Biochemist: The target is a type II toxin-antitoxin system PemK/MazF family toxin from Micrococcales: MRAVPNNVAENGDVYRVHRDATLDGDDTKTSRPVVCVSMSPHDPVAWKGLPRITTTSMPGDLPSPATPDMPFTRDGHWTLRFLRAVRKDLTGDPALCSFLGTLSEPAKTEALKYYRGRNGTAAG

The starting antibody Fv is: VH: EVQLVQSGAEVKKPGESLRISCKGSGYNFTGSFISWVRQMPGKGLEWMGRILPRSSIINYSPSFQGHVTLSADKSISTAYLQWSSLKASDTAIYYCARYEVKSYTVKVSWGQGTLVTVSS VL: DIQMTQSPSSLSASVGDRVTITCRASQSISRLLNWYQQKPGKAPKLLIYAASYLQSGVPSRFSGRLSGTDFTLTISSLQPEDFATYYCQQTNSVTYTFGQGTKVEIK

Structural biologist: All structures and binding outcomes here are computer predictions, not measurements.

Biochemist: Numbering each chain sequentially, heavy Arg50 in CDR-H2 forms a salt bridge with target Asp93. Does R50V leave binding unchanged?

Structural biologist: No, predicted binding drops sharply, and no reliable pose emerges. Valine is short and uncharged, so losing the salt bridge is the likely cause.

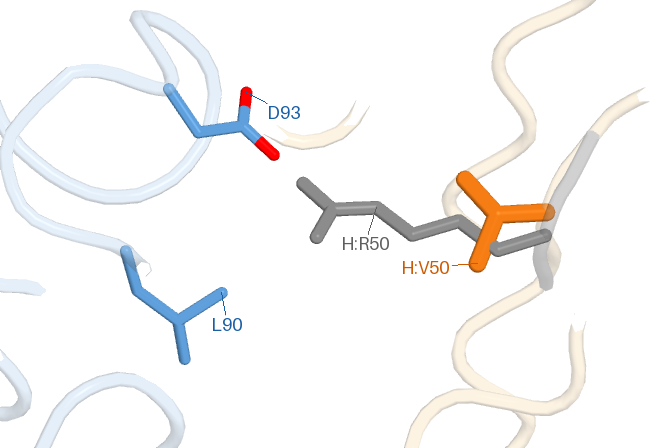
Heavy R50V overlaid on the starting pose near Leu90 and Asp93, with the old side chain gray, the new orange and target residues blue. Dashes in these pictures mark polar contacts in a single prediction; the text follows the consensus of the predictions, so the two can differ.

Biochemist: In CDR-L3, light Asn92 hydrogen-bonds with target Asn6 and Asn7, while Tyr96 grazes target Arg87, Asp89 and Leu90. Would N92S+Y96L bind better or worse?

Structural biologist: Better, by prediction, making it the current lead. Ser92 only brushes the target, Leu96 makes no lasting contact, and light Tyr49 leaves target Val45. Fewer contacts don't explain a gain, and neither change can be credited alone.

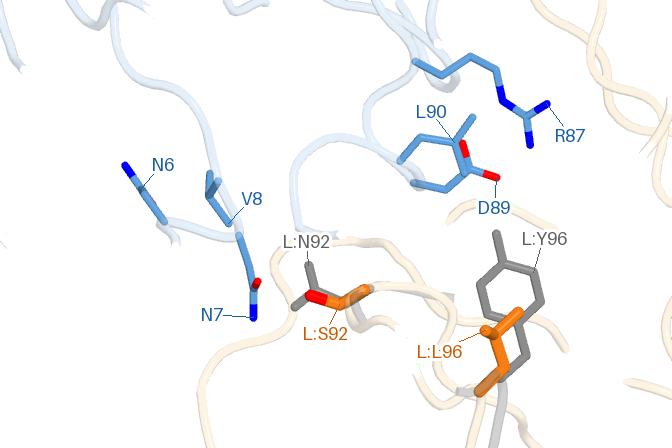
Light N92S+Y96L near target Asn6, Asn7, Arg87, Asp89 and Leu90.

Biochemist: Heavy Leu52 rests against target Asp20; light Tyr53 lies on target Pro44 and hydrogen-bonds to Pro41's backbone. How does heavy L52K + light Y53W affect complex formation?

Structural biologist: It is predicted to be strongly disfavoured, with no trustworthy pose. Lysine may fit poorly despite the nearby acid, or tryptophan may be too large and miss tyrosine's hydroxyl bond.

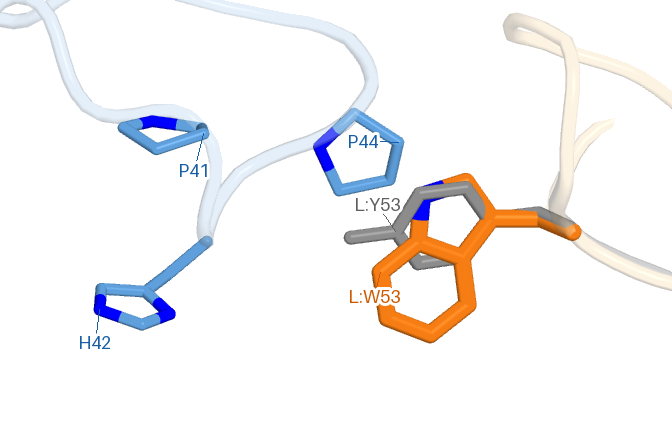
Light Y53W overlaid on the lead's pose near target Pro41, His42 and Pro44.

Biochemist: Heavy Tyr104 in CDR-H3 contacts target Asp43 and Pro44; light Ser92 skims target Asn7, Asp89 and Gly92. Should I prioritize heavy Y104N + light S92A?

Structural biologist: Yes, predicted binding rises, and this becomes the current lead. Asn104 keeps the Pro44 contact, and Ala92 settles against Asn7. Small side chains seem sufficient here, though either change could be responsible.

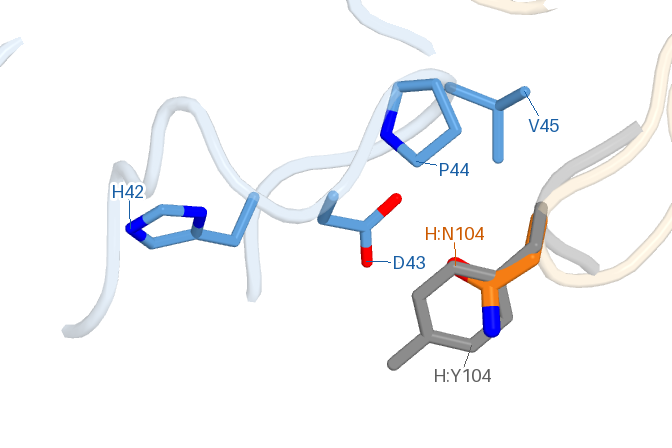
Heavy Y104N beside target His42, Asp43, Pro44 and Val45.

Biochemist: Heavy Ile57 touches target Leu96, and light Leu32 touches target Lys88 and Asp89. Does heavy I57T + light L32E improve or worsen binding?

Structural biologist: It worsens predicted binding greatly. Thr57 hydrogen-bonds to target Asp93 and Glu32 pairs with Lys88, but the pose shifts. Heavy Arg50 loses its salt bridge, and heavy Phe33 and Leu52 lose packing. The new polar bonds, including light-chain backbone bonds to target Asn7, apparently cannot compensate.

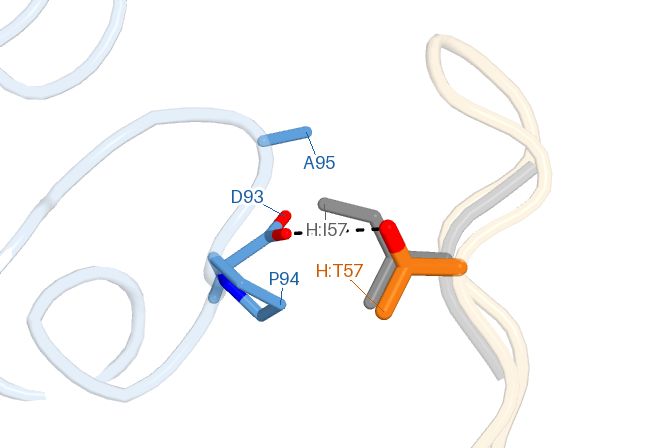
Heavy I57T near target Asp93, Pro94 and Ala95, with the lead overlaid on the new pose.

Biochemist: Heavy Arg54 forms a salt bridge with target Asp20, and heavy Asn59 grazes target Asp93. What does R54I+N59Y do?

Structural biologist: It severely impairs predicted binding, leaving no dependable pose. Isoleucine cannot pair with Asp20, a plausible cause, though tyrosine might also crowd the Asp93 loop.

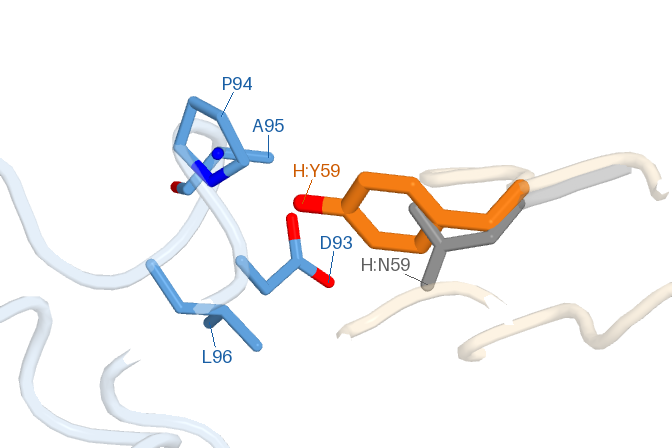
Heavy N59Y overlaid on the lead's pose near target Asp93, Pro94, Ala95 and Leu96.

Biochemist: Heavy Leu52 sits against target Asp20, and heavy Val101 against target Leu23, Val45 and Arg87. Does L52G+V101A leave binding unchanged?

Structural biologist: No, modelled binding falls steeply. The pose moves, both smaller residues merely brush other parts of the target, and heavy Ser55 loses its hydrogen bond to Asp20. The removed hydrophobic bulk probably helped seat the antibody.

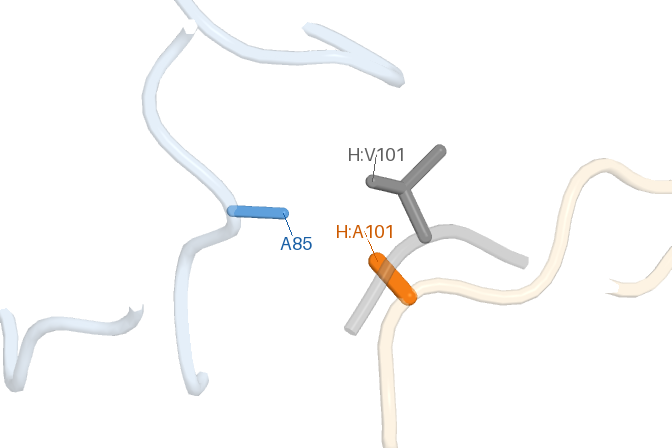
Heavy V101A near target Ala85, with the lead overlaid on the new pose.

Biochemist: Light Leu32 in CDR-L1 meets target Lys88 and Asp89, and light Thr91 just reaches Asp89. Would L32Y+T91V bind better or worse than the current lead?

Structural biologist: Far worse, the prediction says, with no credible pose. A ring may not fit where leucine does, although valine also removes a hydroxyl near Asp89.

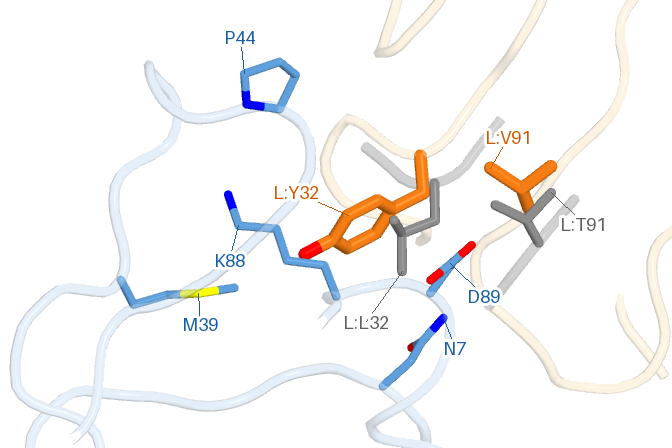
Light L32Y+T91V near target Asn7, Pro44, Lys88 and Asp89.

Biochemist: Heavy Phe33 in CDR-H1 lies against target Leu90 and Leu96, while heavy Thr105 grazes target Val45. What do you predict for complex formation with F33W+T105I?

Structural biologist: It is predicted to be disfavoured. Trp33 touches the same leucines and Ile105 still only grazes Val45, so the contacts don't explain the decline.

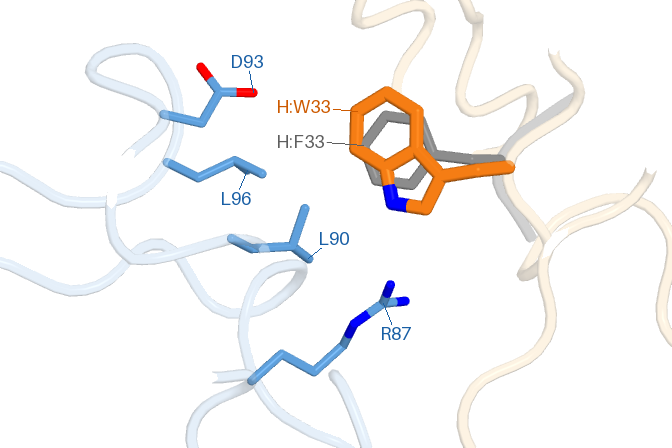
Heavy F33W beside target Arg87, Leu90, Asp93 and Leu96.

Biochemist: Light Val94 in CDR-L3 rests on target Asp93. Should I prioritize V94A?

Structural biologist: Yes, computed binding rises, so it becomes the current lead. Ala94 keeps that contact, although light Tyr53 loses its bond to target Pro41. Perhaps a smaller side chain sits more easily beside the aspartate that heavy Arg50 engages.

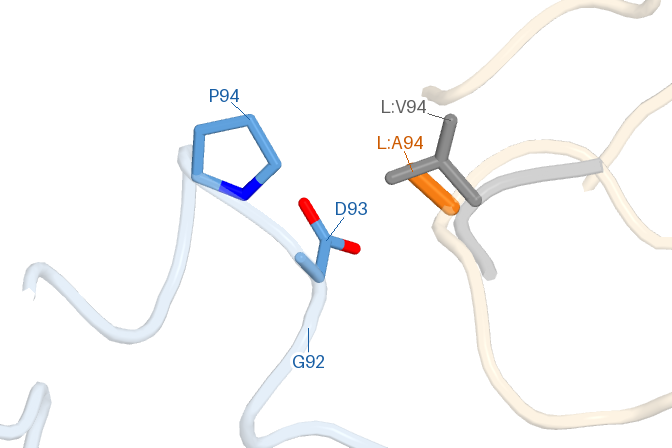
Light V94A beside target Gly92, Asp93 and Pro94.

Biochemist: Heavy Phe33 covers target Leu90 and Leu96, and heavy Ser55 hydrogen-bonds to target Asp20. Does F33L+S55Y improve or worsen binding?

Structural biologist: It worsens predicted binding drastically, and the pose becomes uncertain. Leucine may cover the hydrophobic patch less well, or tyrosine may be too long to replace serine's bond.

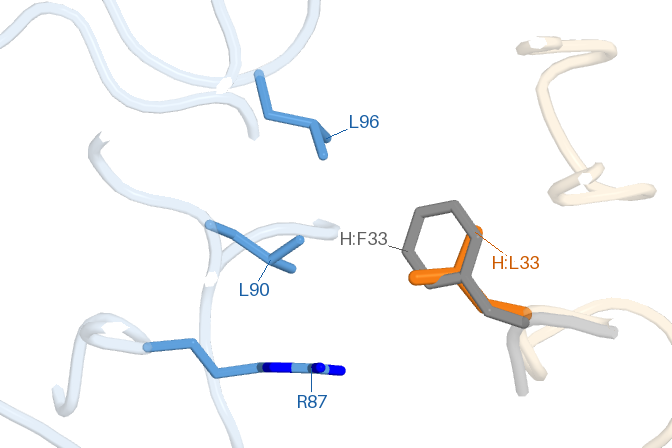
Heavy F33L overlaid on the lead's pose near target Arg87, Leu90 and Leu96.

Biochemist: Heavy Val101 nestles against target Val45 and Arg87, and heavy Thr105 skims Val45. What does V101Q+T105L do?

Structural biologist: It badly impairs modelled binding, with no reliable pose. Long, polar glutamine may suit valine's site poorly, but both mutants enlarging Thr105 also lose ground, so the cause stays open.

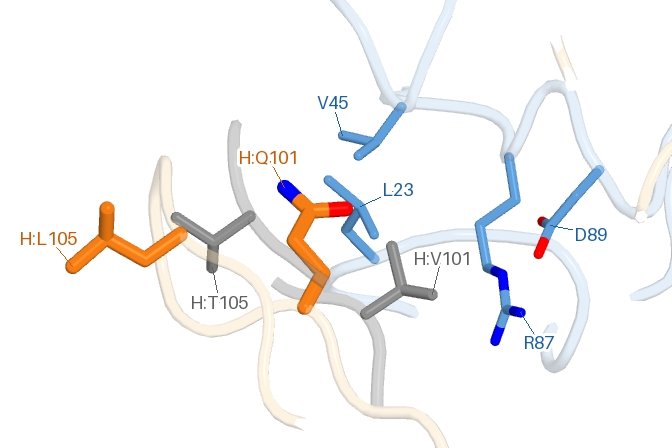
Heavy V101Q+T105L overlaid on the lead's pose near target Leu23, Val45, Arg87 and Asp89.

Biochemist: Light Ile29 in CDR-L1 only brushes target Asn7. Does I29V leave binding unchanged?

Structural biologist: Yes, predicted binding is about the same, and Ile29 stays. Valine makes no persistent contact, suggesting that this touch contributes little.

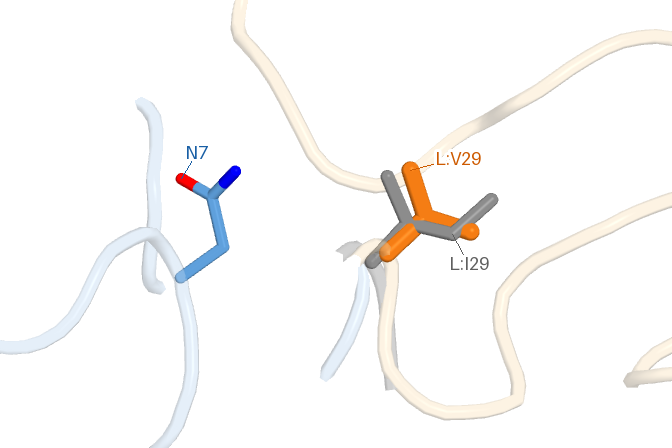
Light I29V near target Asn7.

Biochemist: Light Thr91 in CDR-L3 grazes target Asp89. Would T91K bind better or worse?

Structural biologist: Neither; it is predicted to bind similarly, so Thr91 stays. Lysine does form a salt bridge with Asp89, but the cost of desolvating and ordering it may cancel the benefit.

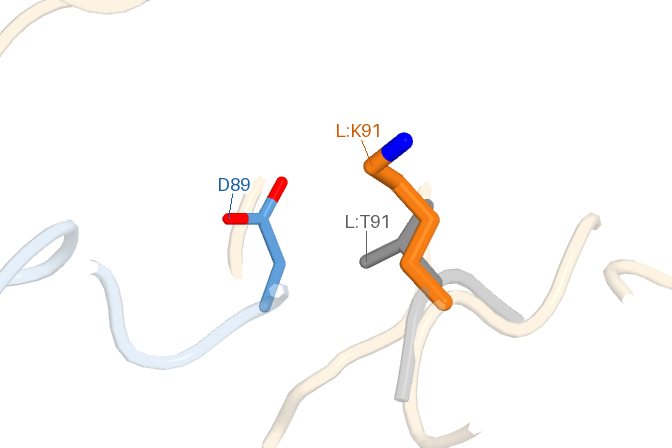
Light T91K beside target Asp89.

Biochemist: Heavy Ser55 in CDR-H2 hydrogen-bonds to target Asp20. How does S55F alone affect complex formation?

Structural biologist: It is predicted to be heavily disfavoured, without a convincing pose. Phenylalanine removes the hydroxyl and adds bulk. Together with the tyrosine mutant, this suggests the site needs a small hydrogen-bond donor.

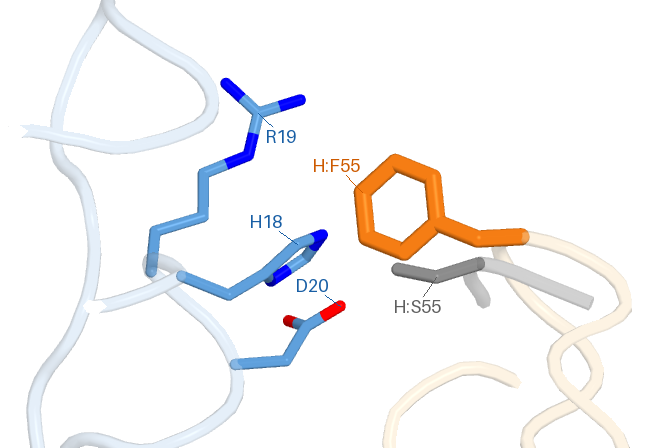
Heavy S55F overlaid on the lead's pose near target His18, Arg19 and Asp20.

Biochemist: Light Ser28 skims target Asn6, and light Leu32 contacts target Asn7, Lys88 and Asp89. Should I prioritize S28G+L32W?

Structural biologist: No, predicted binding plunges and no pose is dependable. Tryptophan may crowd the site, as tyrosine might, though glycine could also loosen the loop.

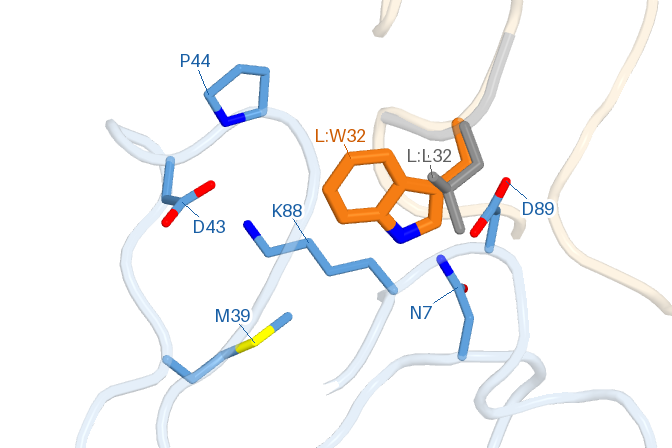
Light L32W overlaid on the lead's pose near target Asn7, Pro44, Lys88 and Asp89.

Biochemist: Heavy Arg54 pairs with target Asp20, and heavy Ser103 brushes target Leu23 and Val45. Does R54Y+S103E improve or worsen binding?

Structural biologist: It worsens expected binding enormously, with no trustworthy pose. Both mutants lacking Arg54 fare badly, consistent with that salt bridge mattering, but glutamate beside hydrophobic residues could hurt too.

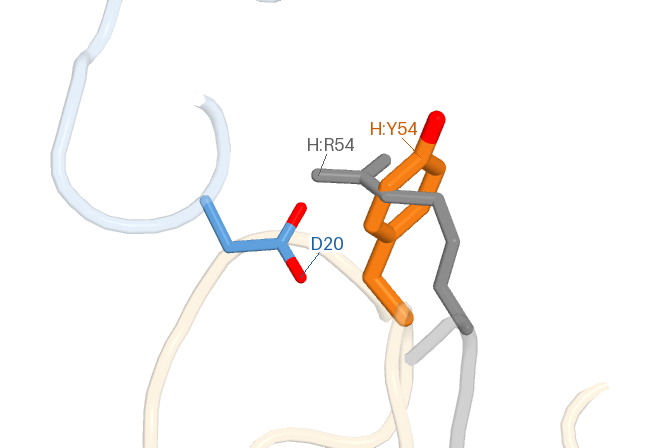
Heavy R54Y near target Asp20.

Biochemist: Which design is best overall?

Structural biologist: The one carrying heavy Y104N and light N92A+V94A+Y96L. It is predicted to bind far better than the start, with a confidently modelled interface: VH: EVQLVQSGAEVKKPGESLRISCKGSGYNFTGSFISWVRQMPGKGLEWMGRILPRSSIINYSPSFQGHVTLSADKSISTAYLQWSSLKASDTAIYYCARYEVKSNTVKVSWGQGTLVTVSS VL: DIQMTQSPSSLSASVGDRVTITCRASQSISRLLNWYQQKPGKAPKLLIYAASYLQSGVPSRFSGRLSGTDFTLTISSLQPEDFATYYCQQTASATLTFGQGTKVEIK

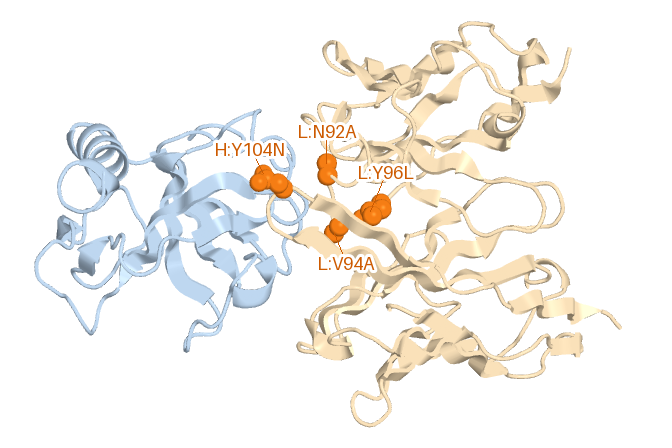
The final complex, with the target pale blue, the binder pale orange and changed side chains as orange spheres.

Biochemist: What does this target want from a binder?

Structural biologist: The predictions favour arginines at heavy 50 and 54, facing target Asp93 and Asp20, with a small donor, heavy Ser55, also at Asp20. Single changes support Arg50 and Ser55; the case for Arg54 rests on paired ones.

They also favour keeping the hydrophobic contacts, though these too are changed only in pairs: heavy Phe33 and Ile57 by target Leu96, heavy Leu52 by Asp20, heavy Val101 by Val45 and Arg87, and light Leu32 by Lys88 and Asp89. Light Tyr49, Ala50 and Tyr53 surround target Pro44.

Smaller side chains are favoured at light 94 and, less certainly, at light 92 and 96 and heavy 104. Avoid removing the arginines, putting rings at heavy 55 or light 32, or trading packing for polar bonds, since an added salt bridge need not improve predicted binding.